Researcher: The surface this nanobody covers, on a DUF3786 domain-containing protein from Chloroflexota, spans strands, loops and parts of helices, mixing charged side chains with hydrophobic ones.

The target sequence is: MGLKDKKLVNLQEIEGAVSPHTRQIDMALKTRKEALEYVADVPKLAEFIGGKAESLGIGEDWAISKEIFPGVQVFFIFNRADDEFPSNLRVLFSGDRIKLMKGEDLAGFVILYVIHMLRYVRDSNPGKQLPEVCYRV

The starting binder is: EVQLVESGGGLVKPGGSLRLSCAASGFTDDNYVDAWFRQAPGKEREFVSKIDNFGYIDYADSVKGRFTISRDNAKNSLYLQMNSLRAEDTAVYYCARRVGSSGRKITIWGQGTLVTVSS

The predicted pose of the binder on its target:
């Protein structure tokens, strides 16, 4: 099943052409994405945040969905760095009740759960020197 | 036949600007990442910037704030606006498209366009 079959949308598609909270999400993801390289057990990360590991078939190394509001899911989509490309963390939304949520609330939930993922990274890697952002959770 | 063709390279003075273009043709994949890389003489190819099909953009720290990546989906074209150019930006610039699923990703490379920043 490819991405087109799941009706996934980004925040700009939800808020419209002027999407005041897209930059807020982008900043939160960019500053934290390297920490997610330290995730070894994706199903346990998913369980830790109360979400579900997903297979989206879009070239992702892993994806986790989280129902943030009844009828609204966020998808965290991660690609590891390799010898050519840096790591990448993206979020997309789905659900029949997306229209009931404001962009600021969607951005708030994204930030909340990415920080929670970093808490998992810190807790699951004792004794390792981790990116600084992992110690501010 | 898939193909990426760069254009827009040239000689420019420090502090100047240049716009690179990359035309893509023959691709059938719906999910891809478009990118610019560069290779200075005697150095390994390095990442410059990328944009994915969801619009997420990233830049190497060395070019952030000076370079802007963009894409025109109707023309299937990728662009790199380079401002405040420095001598260390001198390199062959490559357009690239990464396609494929997890575990089976491939990168298609253009032939490159030379950018020279010199007094």
């Amino acid at each position: 099943m490819g991405l087109k079959d799941k009706k996934l949308v980004n925040l700009q598609e939800i808020e419209g052409a002027v999407s005041p909270h897209t930059r807020q999400i982008d900043m939160a993801l960019k500053t934290r994405k390297e920490a997610l390289e330290y995730v070894a057990d994706v199903p346990k990360l998913a369980e830790f945040i109360g979400g579900k590991a997903e297979s989206l078939g879009i070239g992702e190394d892993w994806a986790i969905s989280k129902e943030i509001f009844p009828g609204v899911q966020v998808f965290f989509i991660f690609n590891r760095a390799d010898d050519e490309f840096p790591s990448n963390l993206r979020v997309l939304f789905s659900g029949d009740r997306i229209k009931l949520m404001k962009g600021e609330d969607l951005a708030g939930f994204v930030i909340l759960y990415v920080i929670h993922m970093l808490r998992y990274v810190r807790d699951s890697n004792p004794g390792k020197q981790l990116p600084e952002v992992c110690y501010r959770v | 036949e898939v193909q990426l063709v760069e254009s827009g390279g040239g000689l420019v003075k420090p502090g100047g600007s240049l716009r690179l273009s990359c035309a893509a043709s023959g691709f059938t994949d719906d999910n891809y990442v478009d990118a610019w890389f560069r290779q200075a003489p005697g150095k390994e190819r390095e990442f410059v910037s990328k944009i994915d099909n969801f619009g997420y953009i990233d830049y190497a720290d060395s070019v952030k704030g000076r370079f802007t990546i963009s894409r025109d989906n109707a023309k299937n074209s990728l662009y790199l606006q380079m401002n405040s150019l420095r001598a260390e930006d001198t390199a062959v610039y490559y357009c690239a498209r990464r396609v494929g699923s997890s575990g089976r990703k491939i990168t298609i490379w253009g032939q490159g366009t030379l950018v020279t920043v010199s007094s």

Modeller: Residues are numbered sequentially along each chain, with no antibody numbering scheme. The structures and binding outcomes are all computed, not measured, and may be mistaken.

Researcher: What does N53D do in the binder's CDR2?

Modeller: N53 has no lasting contact with the target. The design ranks about level with the start, which remains the current lead. D53 forms a salt bridge with target R90, while binder V33 loses its packing against target F85. Binder D52 already pairs with R90, so another acid here may add little.

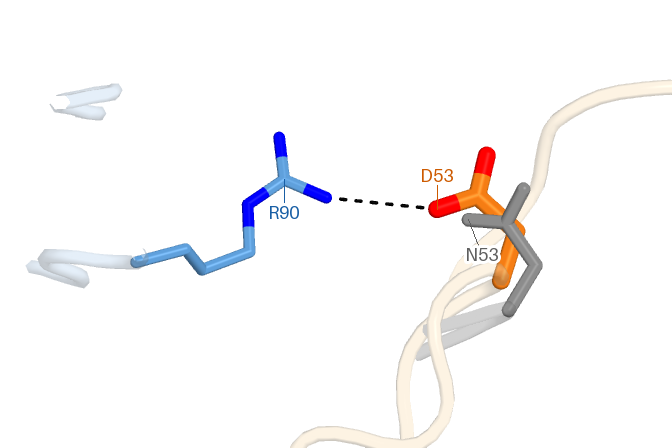
N53D beside target R90, with the old side chain gray, the new one orange and target residues blue. These views use one predicted model apiece and draw its polar contacts as dashes; only those that persist from model to model count as bonds in the text.

Researcher: And D58Y, also in CDR2?

Modeller: D58 makes salt bridges with target K30 and K33. The swap is predicted to impair binding. Tyrosine rests against target N88, but both bridges go, as does a backbone hydrogen bond from binder F54 to target N10. The added packing probably cannot replace an acid facing lysines.

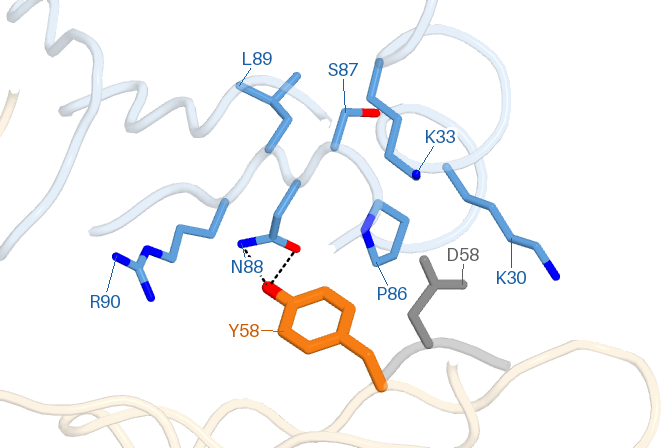
D58Y with target K30, K33 and N88.

Researcher: What about F54L?

Modeller: This CDR2 ring lies against target L3, I58, R90 and L92, and its backbone hydrogen-bonds to N10. Predicted binding is essentially unchanged. Of those partners leucine keeps only I58, though binder N31 gains a hydrogen bond to the backbone of target G57, and binder D61 a salt bridge with target K30. These may offset the lost packing.

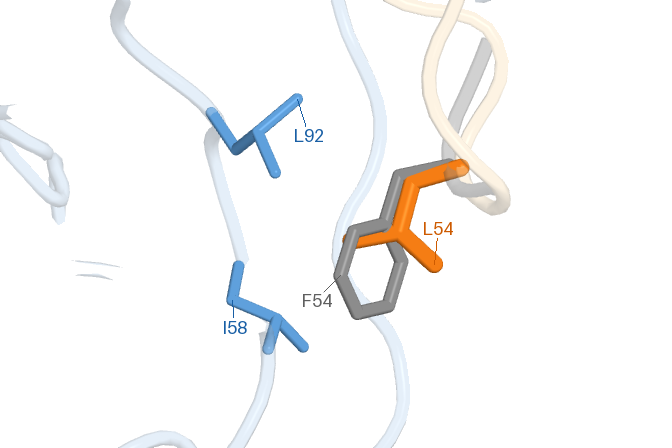
F54L with target I58 and L92, the old binder overlaid on the new pose.

Researcher: How does R98K fare in CDR3?

Modeller: R98 bridges to target D82 and E84 and leans on F85. The lysine version is a poorer predicted binder. It keeps the same partners, so the contacts do not explain the loss. Arginine's flat, broad charged group may fit between two acids and a ring better.

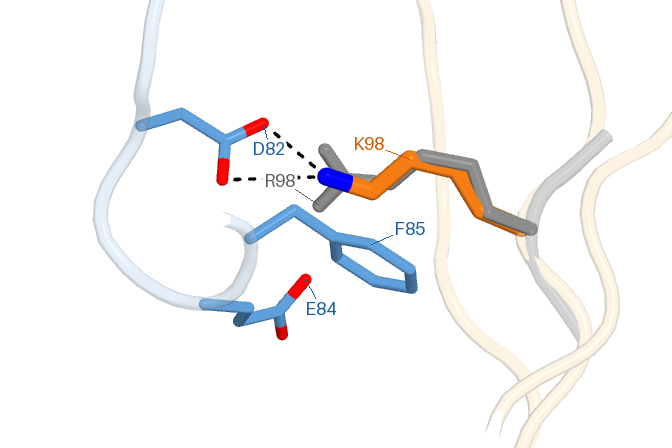
R98K with target D82, E84 and F85.

Researcher: And K105Q, further along that loop?

Modeller: K105 lies against target G59, hydrogen-bonds to its backbone and forms a salt bridge with target D61. The ranking hardly moves. Glutamine retains only the G59 packing, suggesting that the two polar links contribute little.

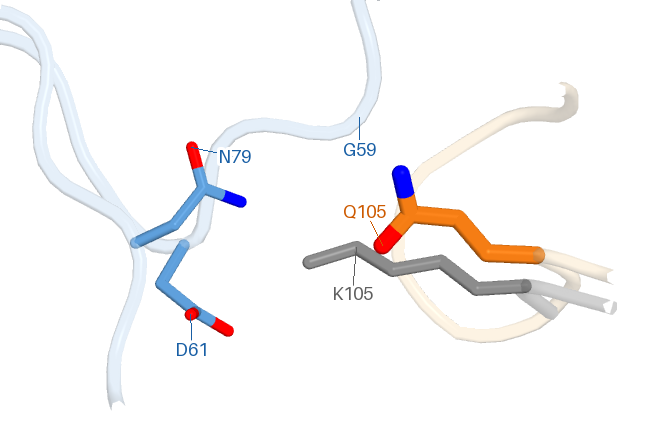
K105Q with target G59, D61 and N79.

Researcher: What happens with D30K+S101R?

Modeller: D30 in CDR1 pairs with target K4, and S101 in CDR3 grazes target G59. The modelled interaction stays about as strong. Neither new side chain finds a steady partner, and some packing on target F85 and R90 disappears elsewhere. The K4 salt bridge appears dispensable.

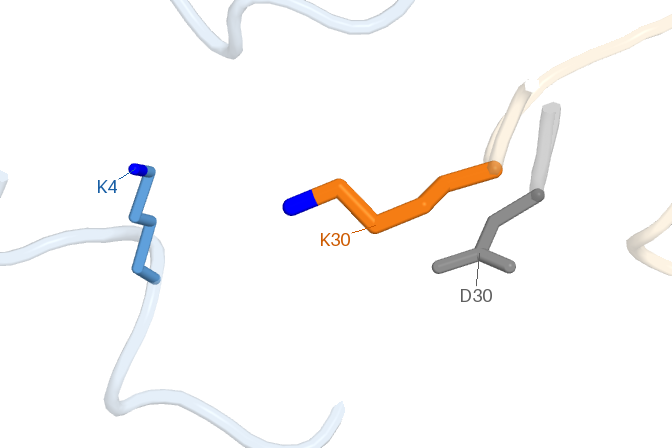
D30K with target K4.

Researcher: And S101R alone?

Modeller: Again serine's light touch on target G59 is replaced, and there is no clear predicted gain or loss. The arginine settles on no target residue, perhaps because it faces solvent. The starting binder is still the current lead.

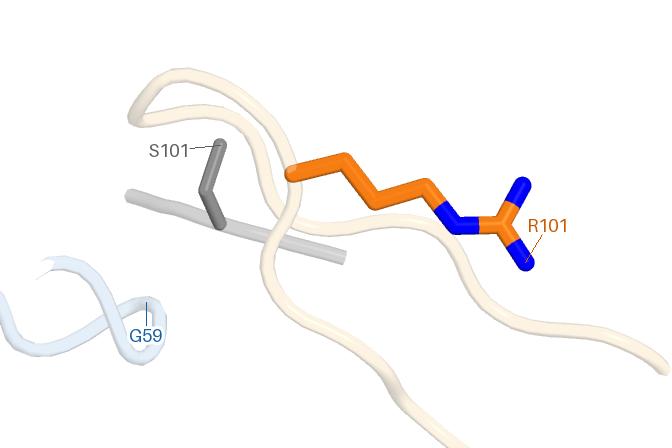
S101R with target G59.

Researcher: What about its neighbour, G100V?

Modeller: G100 also only brushes target G59. This design ranks higher and becomes the current lead. Valine packs against G59, although binder F54 loses contact with target R90. A small branched side chain plausibly fills space beside the target loop, and it may also stiffen CDR3.

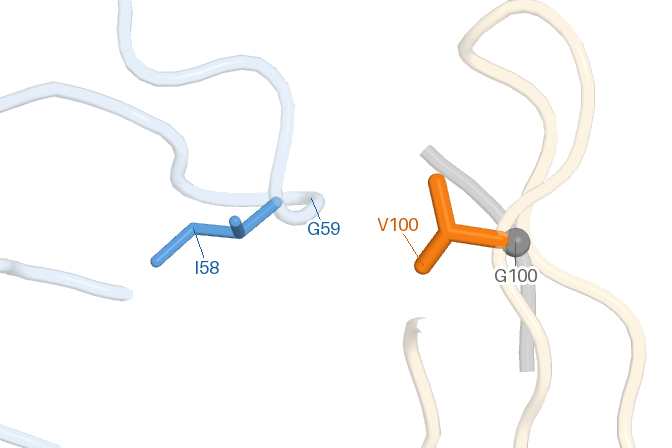
G100V with target I58 and G59.

Researcher: With V100 carried forward, what does D52S do?

Modeller: D52 in CDR2 holds a salt bridge with target R90. The swap brings a large predicted loss. Serine makes no stable contact and the other contacts persist, which points to that charge pair as an anchor of the interface.

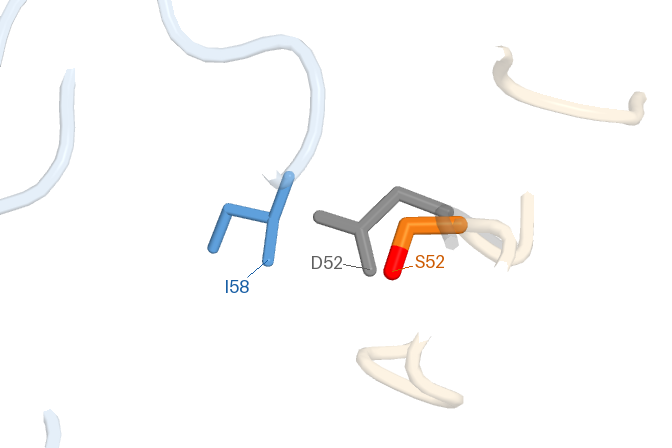
D52S with target I58, the old binder overlaid on the new pose.

Researcher: And Y59I?

Modeller: Y59 in CDR2 just reaches target K30. The design ties with the current lead and is not kept. I59 makes a backbone hydrogen bond with K30, while binder K50 loses its hydrogen bond to target N88, possibly an even trade.

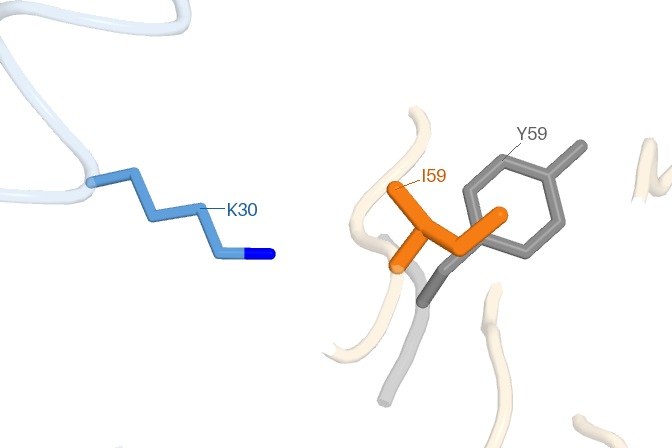
Y59I with target K30.

Researcher: What comes of D52R+T107N?

Modeller: D52 pairs with target R90, and T107 in CDR3 hydrogen-bonds to target E84. The design ranks far lower. Its placement on the target is too uncertain to describe new contacts. An arginine facing R90 would probably be repelled, but the share due to T107N is unknown.

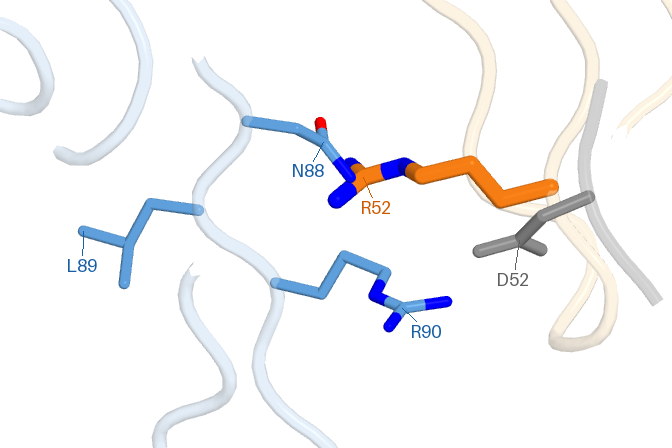
D52R with target N88, L89 and R90, the variant overlaid on the earlier design's pose.

Researcher: How about Y56D in CDR2?

Modeller: Y56 rests against target R90. The swap is predicted to improve binding, so it joins V100 in the current lead. Aspartate still packs against R90 and adds a hydrogen bond to target N88, though it sits near the like charge of target D26. The new bond and the extra negative charge near R90 probably outweigh that repulsion.

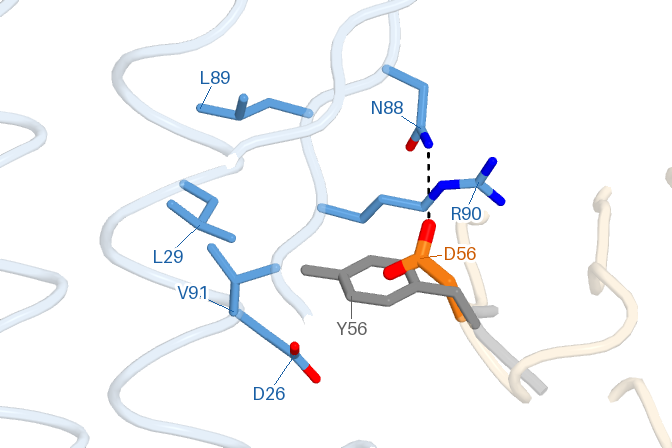
Y56D with target D26, N88 and R90.

Researcher: And D56K at the same position?

Modeller: D56 has the N88 bond and R90 packing just described. With lysine, the modelled interaction gets much weaker. The packing remains, but the hydrogen bond goes, and binder D58 loses its bridge to target K33. A positive charge beside target R90 is the likely problem, even with the acidic target D26 nearby.

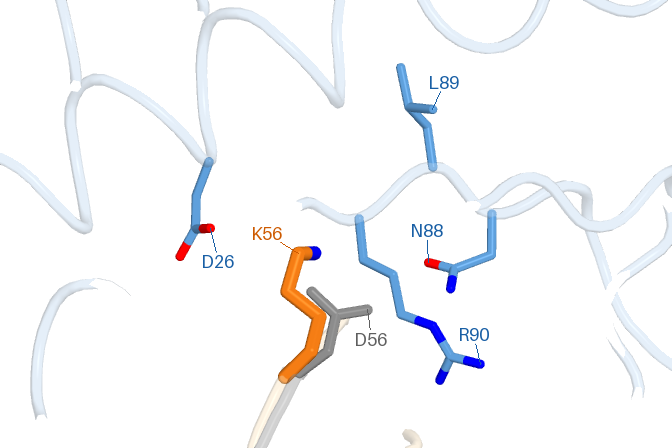
D56K with target D26, N88 and R90.

Researcher: What does D52T+V100L give?

Modeller: In the current lead, D52 bridges to target R90 and V100 lightly touches target I58 and G59. The result is a far poorer predicted binder. Threonine only skims R90, and leucine's contacts are as faint as valine's. Binder D56 takes up a salt bridge with R90 but loses its bond to target N88. Given D52S, losing the acid at 52 is the likelier cause, though V100L is not isolated.

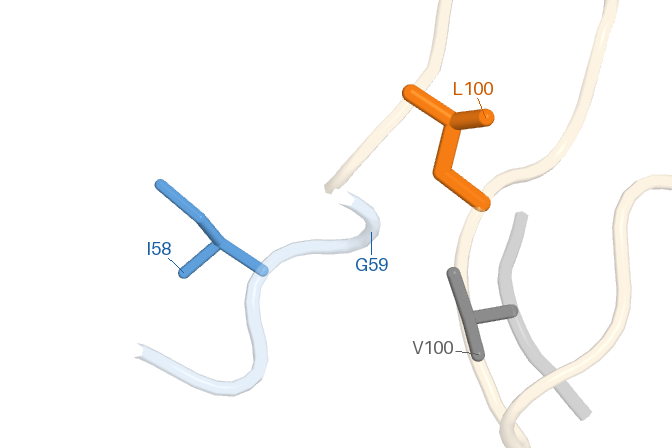
V100L with target I58 and G59.

Researcher: And N31Y+G55D?

Modeller: N31 in CDR1 sits against target I58, while G55 in CDR2 has no regular partner. The pair yields a predicted gain, and both swaps enter the current lead. Y31 spans target L3 and I58, and D55 just grazes target N10. Binder V100 and K105 now pack against target I58 and G59 respectively, while salt bridges to target K33 and D61 lapse. A ring covering two hydrophobic side chains is a plausible reason, but neither swap can be credited alone.

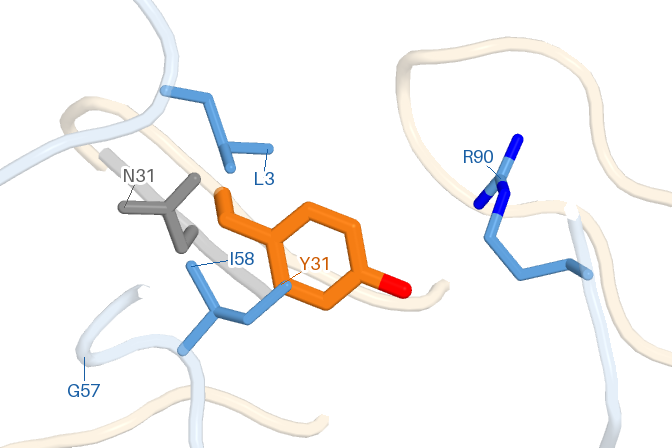
N31Y with target L3, G57, I58 and R90.

Researcher: What about D30E+D56Y?

Modeller: Binder D30 now scarcely reaches target G2 and K4, while D56 bonds to target N88 and lies against R90. This design ranks lower. E30 forms a salt bridge with K4. Y56 keeps the R90 packing and hydrogen-bonds to the backbone of target V91, but gives up the N88 bond. That fits the earlier preference for aspartate at 56, although D30E could contribute.

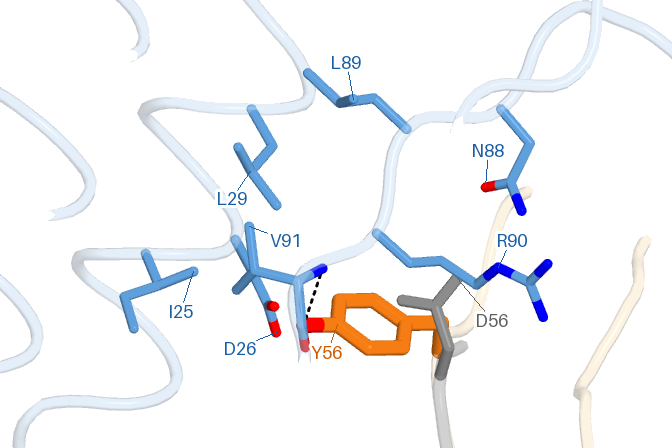
D56Y with target D26, N88, R90 and V91.

Researcher: How does D29P fare in CDR1?

Modeller: D29 makes only glancing contact with target K4. Predicted binding holds about steady, and the current lead stays. Proline has no lasting target contact, and binder K105 regains its bridge to target D61. This position seems too peripheral to matter much.

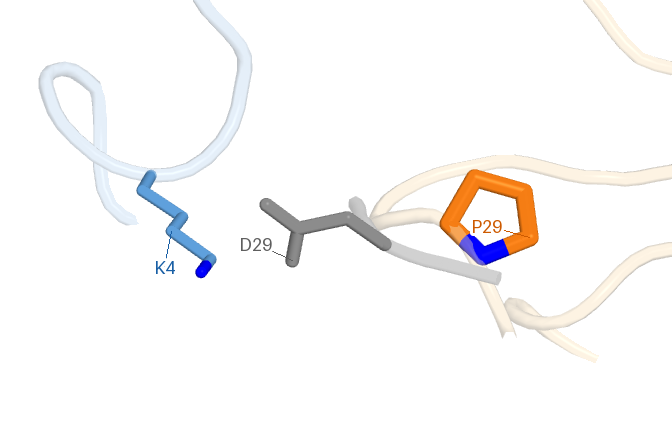
D29P with target K4.

Researcher: And D52W+V100T?

Modeller: D52 pairs with target R90, and V100 rests on target I58. Together the swaps are predicted to impair binding severely. Tryptophan lies against target N79 and R90 without a salt bridge, and threonine only brushes target G59. Binder F54 loses its contacts with target N10 and L92, though a few others form elsewhere. Bulk apparently cannot replace the charge at 52, and the lost packing at 100 may add to the cost.

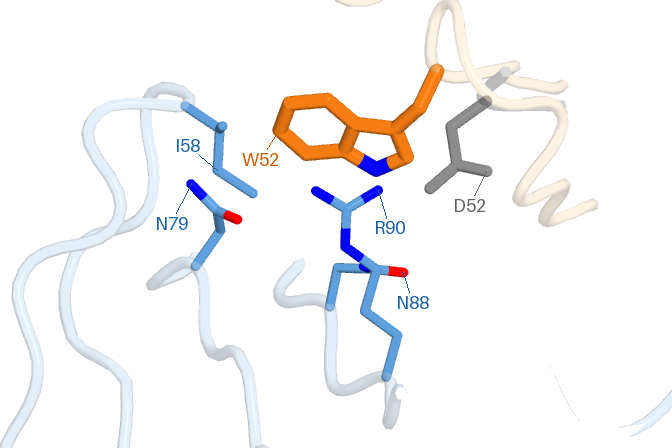
D52W with target I58, N79, N88 and R90.

Researcher: Which design is best overall?

Modeller: The one carrying N31Y+G55D+Y56D+V100 in place of G100, which ranks far higher than the start and has a confidently predicted interface.

Its sequence is: EVQLVESGGGLVKPGGSLRLSCAASGFTDDYYVDAWFRQAPGKEREFVSKIDNFDDIDYADSVKGRFTISRDNAKNSLYLQMNSLRAEDTAVYYCARRVVSSGRKITIWGQGTLVTVSS

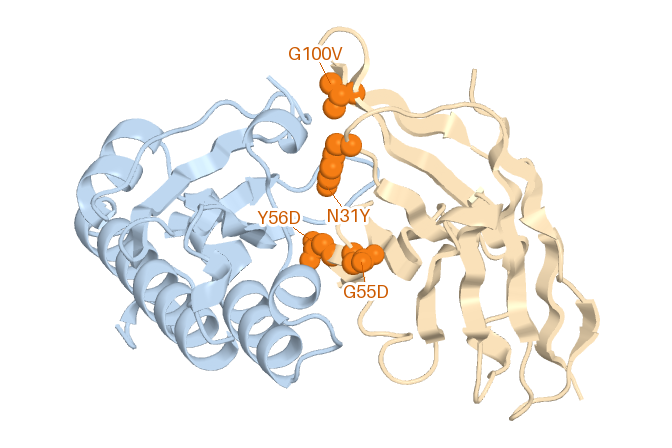
The whole final complex, with the target pale blue, the binder pale orange and side chains that differ from the start as orange spheres.

Researcher: What does this target want from a binder?

Modeller: The predictions chiefly favor acids around target R90: aspartate at binder 52 for the salt bridge, and aspartate at 56, which also bonds to target N88. Placement matters, since an acid at 53 brings no gain. They also favor aspartate at binder 58 facing target K30, and arginine over lysine at 98 against target D82, E84 and F85. Binder A35, F37, F47, T107 and W109 help cover that target loop, though their individual worth is untested.

Around target L3, I58 and G59, the predictions favor hydrophobic packing, with valine at binder 100 and tyrosine at 31, the latter seen only alongside D55. The swaps at binder 29, 54, 59, 101 and 105 make little difference, so a visible contact is not always a needed one. The main things to avoid are a positive charge at 56 and the removal of D52, since every design lacking that aspartate shows a large predicted loss.